# Designing a nanobody against yeast Hub1

A leucine at the very end of the chain, just after a pair of tyrosines, marks this site on the ubiquitin-like modifier Hub1 of Saccharomyces cerevisiae. All structures and binding effects described here are computed, and none has been measured.

Target sequence: MIEVVVNDRLGKKVRVKCLAEDSVGDFKKVLSLQIGTQPNKIVLQKGGSVLKDHISLEDYEVHDQTNLELYYL

Starting nanobody: ELQLVESGGGLVQAGGSLTVSCAASGFPVSSVVVGWSRQAPGKERELVAMIILDGEKKYADTVEGRFTISRDNAKNTLYLQMNSLKPEDTAMYYCVAQVLVVDGDWAWIQEYWGQGTQVTVSG

Structure prediction before any mutation:
């Protein structure tokens, strides 16, 4: 169990608990429920690149307390 | 060619109101995510308002309730109405467009910025 920090870039940081083995797509579903949006309306960036839905958080080196940036579409 | 040109900045007293405008060309303002960012002297840029593709408006906590973002699709223009202005709102205000770019297996958010319009709140 890890906690990932998502910066909505509007001054809010959203903390999401998940497993490192989770896919980005499944992580986005949990995040979207927490912030009241749909997974297809957002993308997450790490290091200037959009994270693909089918790849795991751990494959992107997302760890406990990692910061991700949220962009609305 | 994609262009964003801000206007309407100026000097205003605290408690006052001002609307800044952004004329867009080369793309419809309704076709991309658009917003306003600001940068005060010696500070980092901060996003203050945006309209996402479904038309939903989002605001930074520091301006919510005081600022209103809107757009006029017929004029291809984005607006920011600023009320109850404070000296802390003094900044260069930039119109921003965000486009998701996909090139093969890679994707990123490409941002386009105008040259900015200065808003100065005195008193």
């Amino acid at each position: 169990m890890i906690e990932v920090v998502v910066n909505d870039r509007l001054g809010k940081k959203v903390r999401v608990k998940c497993l490192a083995e989770d896919s980005v797509g499944d992580f986005k579903k949990v995040l979207s429920l927490q912030i009241g949006t749909q997974p297809n309306k957002i993308v997450l960036q790490k290091g200037g690149s959009v994270l693909k839905d089918h790849i795991s958080l751990e494959d992107y080196e997302v760890h406990d307390q990692t910061n991700l940036e949220l962009y609305y579409l | 060619e994609l262009q964003l040109v801000e206007s309407g900045g100026g000097l205003v007293q605290a408690g006052g109101s001002l609307t800044v405008s952004c004329a867009a060309s080369g793309f419809p303002v309704s076709s991309v995510v658009v917003g306003w960012s600001r940068q005060a002297p010696g500070k980092e840029r901060e996003l203050v308002a945006m309209i996402i593709l479904d038309g939903e408006k989002k605001y930074a906590d520091t301006v919510e309730g005081r600022f209103t973002i809107s757009r006029d699709n017929a004029k291809n223009t984005l607006y920011l109405q600023m009320n109850s202005l404070k000296p802390e709102d003094t900044a260069m205000y930039y119109c921003v467009a965000q486009v998701l770019v996909v090139d093969g297996d890679w994707a990123w958010i490409q941002e386009y910025w105008g040259q900015g319009t200065q808003v100065t709140v005195s008193g």

Numbering is sequential along each chain and follows no antibody scheme. Each step makes replacements in the reference, the best nanobody so far, and is compared with it.

1. What does Gln98Phe do in CDR3, where the glutamine hydrogen-bonds to target Arg9 and rests on target Tyr71? It is computed to be favorable and becomes the reference. Phe98 gives up the hydrogen bond but stays on Tyr71, while binder Met50 gains contact with target Leu10. An aromatic ring probably suits the tyrosine better than an amide does.

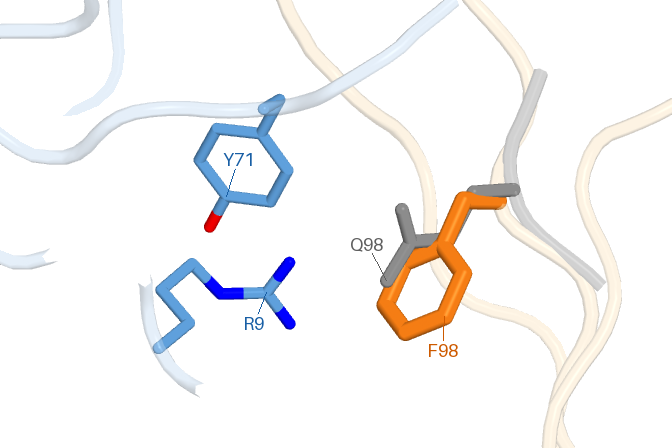
Gln98Phe beside target Arg9 and Tyr71, with the old side chain gray, the new one orange and target residues blue. The close-ups each come from a single predicted structure, whose polar contacts are dashed; only those that persist from model to model count as bonds in the text.

2. How do Ile52Ala and Lys57Thr in CDR2 fare with Phe98Met and Ala107Glu in CDR3? Ile52 contacts target Tyr72, Phe98 contacts Tyr71, Ala107 pairs backbones with target Val50, and Lys57 has no steady partner. The combination scores below the reference. Glu107 adds a salt bridge to target Lys52, but Ala52 leaves Tyr72, Met98 only grazes Tyr71, and contacts with target Leu73 are lost. Poorer packing may outweigh the bridge, though no replacement is isolated.

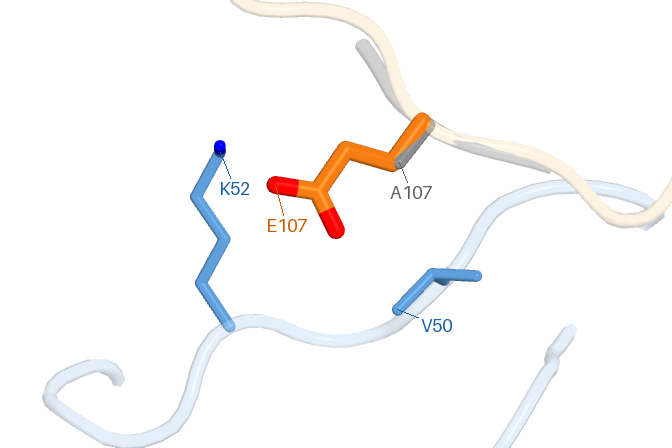
Ala107Glu with target Val50 and Lys52.

3. What follows from Ile52Ala, Lys58Arg, Phe98Arg and Trp106Asp? Ile52 and Phe98 lie on the target tyrosines, CDR2's Lys58 contacts target Leu10 and Tyr72, and CDR3's Trp106 brushes target Ser49. The set is predicted to destabilize the complex. Arg58 gains a hydrogen bond to Tyr72, but Arg98 sits near the positive target Arg9, and backbone bonds to target Val50 and Leu73 disappear. Charge repulsion is one plausible contributor.

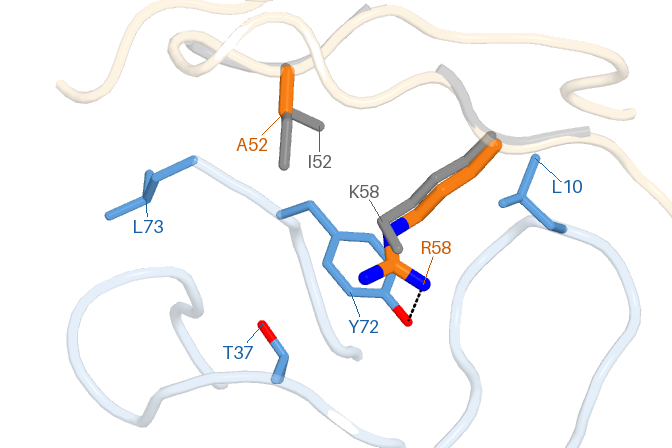
Lys58Arg and Ile52Ala with target Leu10, Thr37, Tyr72 and Leu73.

4. What happens with Val33Leu, Asp54Gln, Trp108Leu and Ile109Ser? CDR1's Val33 touches target Leu73, and CDR2's Asp54 forms a salt bridge with target Lys41. In CDR3, Trp108 skims the surface, while Ile109 lies against target Val43, Gln45 and Tyr71. This design scores far below the reference and cannot be placed reliably on Hub1. Removing a charge pair and a hydrophobic anchor together may be responsible.

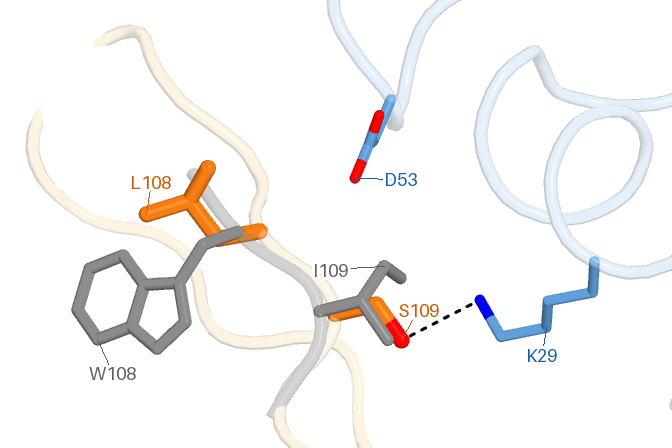
Ile109Ser and Trp108Leu in superimposed binders, with target Lys29 and Asp53.

5. What does Ile52Ala do alone, shortening the side chain that meets target Tyr72? It scores about level with the reference, which is kept. Ala52 only grazes target Leu73, and binder Leu100 loses its contact there. The isoleucine's packing seems dispensable, so this replacement alone is unlikely to explain steps 2 and 3.

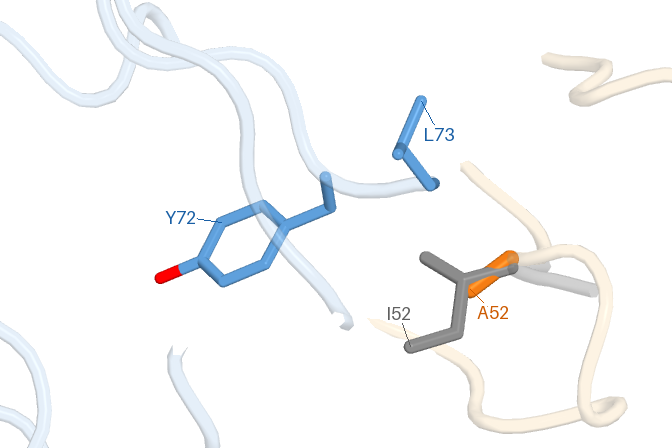
Ile52Ala with target Tyr72 and Leu73.

6. How do Ile52Val, Phe98Met, Val101Ile and Ala107Glu combine? Ile52, Phe98 and Ala107 contact target Tyr72, Tyr71 and Val50 respectively, while CDR3's Val101 has no lasting contact. Predicted binding is essentially unchanged, and the reference stays. Glu107 again bridges to target Lys52, whereas Val52 and Met98 make only glancing contacts. Gains and losses may cancel.

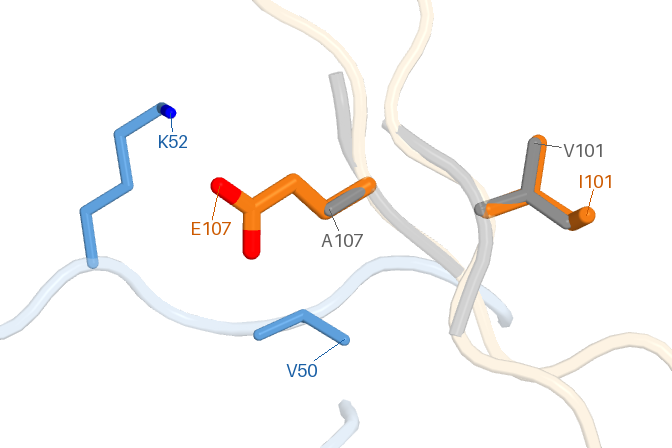
Ala107Glu and Val101Ile with target Val50 and Lys52.

7. What comes of Ile52Ala, Lys58Arg, Phe98Pro and Ala107Glu, at positions that together cover target Leu10, Val50, Tyr71 and Tyr72? The result is computed to be strongly unfavorable. No dependable binding arrangement emerges, so contacts cannot explain it. Proline is a suspect, since it removes the aromatic ring and may distort the base of CDR3, but it is not tested alone.

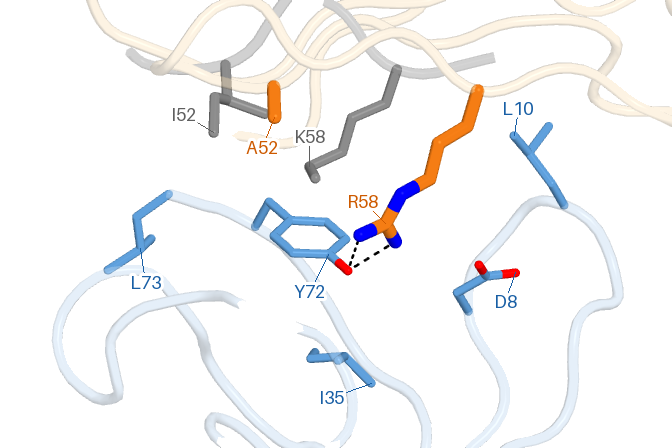
Lys58Arg and Ile52Ala with target residues including Leu10, Tyr72 and Leu73.

8. What is the effect of Val33Pro, Lys57Thr, Trp106Arg and Ala107Glu? Val33 meets target Leu73, Lys57 lacks a steady partner, Trp106 brushes target Ser49, and Ala107 pairs with target Val50. Together they are predicted to stabilize the complex, and all are carried forward. Arg106 hydrogen-bonds to Ser49 and the backbone of target Gly48, while Pro33 and Glu107 keep their predecessors' contacts. The new bonds probably help, although this step cannot assign credit.

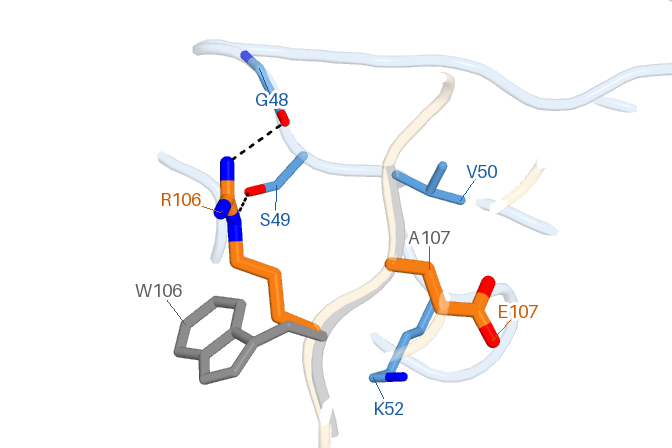
Ala107Glu and Trp106Arg with target Gly48, Ser49, Val50 and Lys52.

9. Where do Pro33Val, Glu56Asp, Lys58Arg and Arg106Trp lead? Pro33 rests on target Leu73, CDR2's Glu56 has no steady contact, Lys58 spans target Leu10 and Tyr72, and Arg106 holds target Gly48 and Ser49. The variant scores below the reference. Trp106 loses the hydrogen bonds, Arg58 leaves Leu10, and binder Arg45 approaches the like-charged target Arg9. Any of these could contribute.

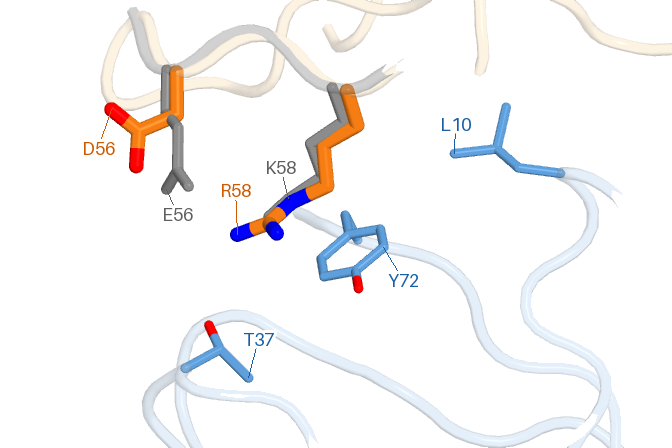
Lys58Arg and Glu56Asp with target Leu10, Thr37 and Tyr72.

10. What does Arg106Trp do by itself, exchanging the partner of target Gly48 and Ser49? It is computed to be unfavorable. Trp106 finds no stable contact, and binder Leu53 loses its backbone bond to target Leu73, although Glu107 gains the bridge to target Lys52. This isolates the arginine's value, likely its ability to donate hydrogen bonds to a small polar turn.

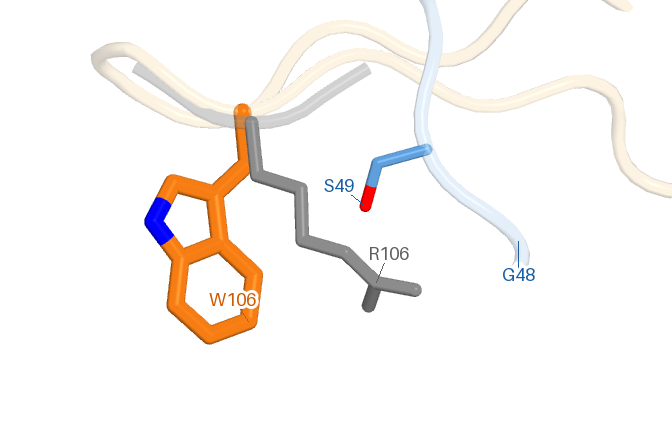
Arg106Trp with target Gly48 and Ser49.

11. How does Glu111Arg fare in CDR3, where the glutamate forms a salt bridge with target Arg9 and a hydrogen bond with target Tyr71? It is predicted to destabilize the complex greatly. Arg111 puts positive charge beside Arg9, and contacts with target Leu10, Val43 and Gly48 are lost elsewhere. Turning attraction into repulsion probably unsettles the wider interface.

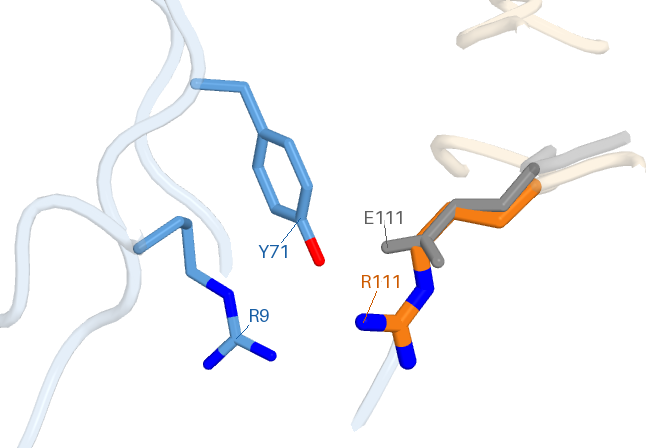
Glu111Arg with target Arg9 and Tyr71.

12. What does Ile52Lys change at the contact with target Tyr72? The design scores below the reference. The new lysine still lies on Tyr72, but binder Leu47 leaves target Arg9, and binder Asp61 loses a salt bridge to target Lys12. Since alanine is tolerated in step 5, added charge is a likelier cause than loss of the isoleucine.

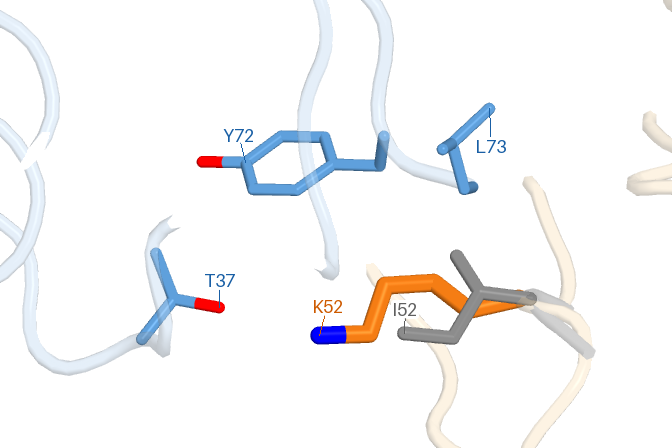
Ile52Lys with target Thr37, Tyr72 and Leu73.

13. What results from Pro33Val, Ile52Lys, Glu56Asp and Phe98Leu? Pro33, Ile52 and Phe98 meet target Leu73, Tyr72 and Tyr71 respectively, and Glu56 has no regular partner. The set is computed to be highly unfavorable. Leu98 scarcely reaches Tyr71, and hydrogen bonds to target Gly48 and Leu73 vanish, though binder Asp105 gains a bridge to target Lys52. Lost aromatic packing may compound the cost of the added lysine.

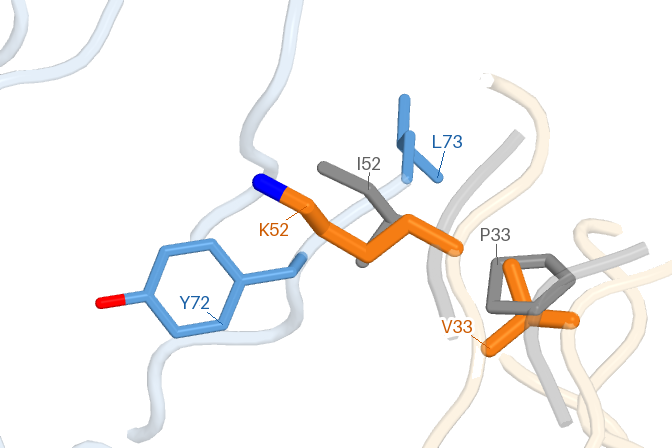
Pro33Val and Ile52Lys with target Tyr72 and Leu73.

14. What does Val102Thr do at a CDR3 position with no steady target contact? It scores slightly above the reference and is adopted. Thr102 has no steady partner either, so contacts do not explain the small gain.

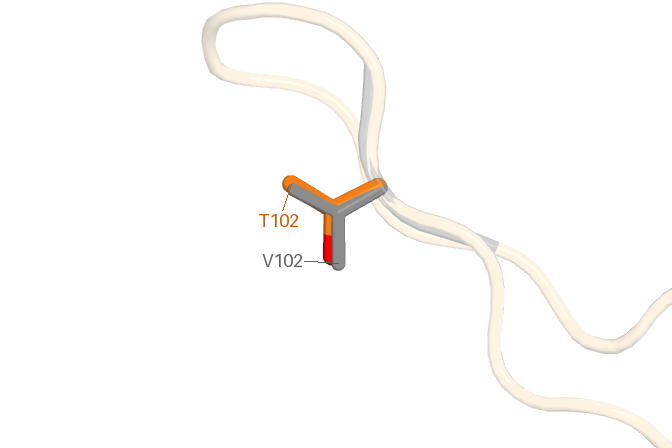
Val102Thr, with no target residue near enough to draw.

The best design carries Val33Pro, Lys57Thr, Gln98Phe, Val102Thr, Trp106Arg and Ala107Glu. It scores far above the start, with a confidently predicted interface.

Final nanobody: ELQLVESGGGLVQAGGSLTVSCAASGFPVSSVPVGWSRQAPGKERELVAMIILDGETKYADTVEGRFTISRDNAKNTLYLQMNSLKPEDTAMYYCVAFVLVTDGDREWIQEYWGQGTQVTVSG

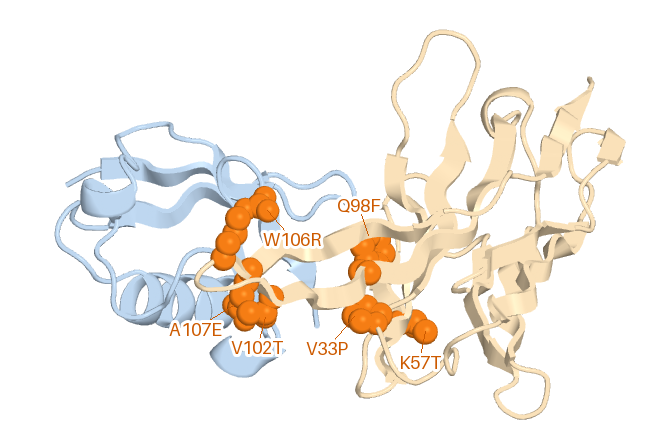
The whole final complex, with Hub1 pale blue, the nanobody pale orange and side chains that differ from the start as orange spheres.

The predictions favor a binder with phenylalanine at 98 against target Tyr71, arginine at 106 for target Gly48 and Ser49, and glutamate at 111 near target Arg9. Single replacements support each choice. Binder positions 53 and 107 pair backbones with target Leu73 and Val50, while Pro33, Leu47, Met50 and Lys58 supply packing around target Leu73, Leu10 and Tyr72. Acidic Asp54 facing target Lys41 and hydrophobic Ile109 over target Val43 and Tyr71 also look worth keeping, although they are only changed within a group.

Binder position 52 accepts isoleucine or alanine. The predictions disfavor positive charge there or at 111, and tryptophan at 106. No design that gives up Phe98 scores above its reference, though each carries other replacements too.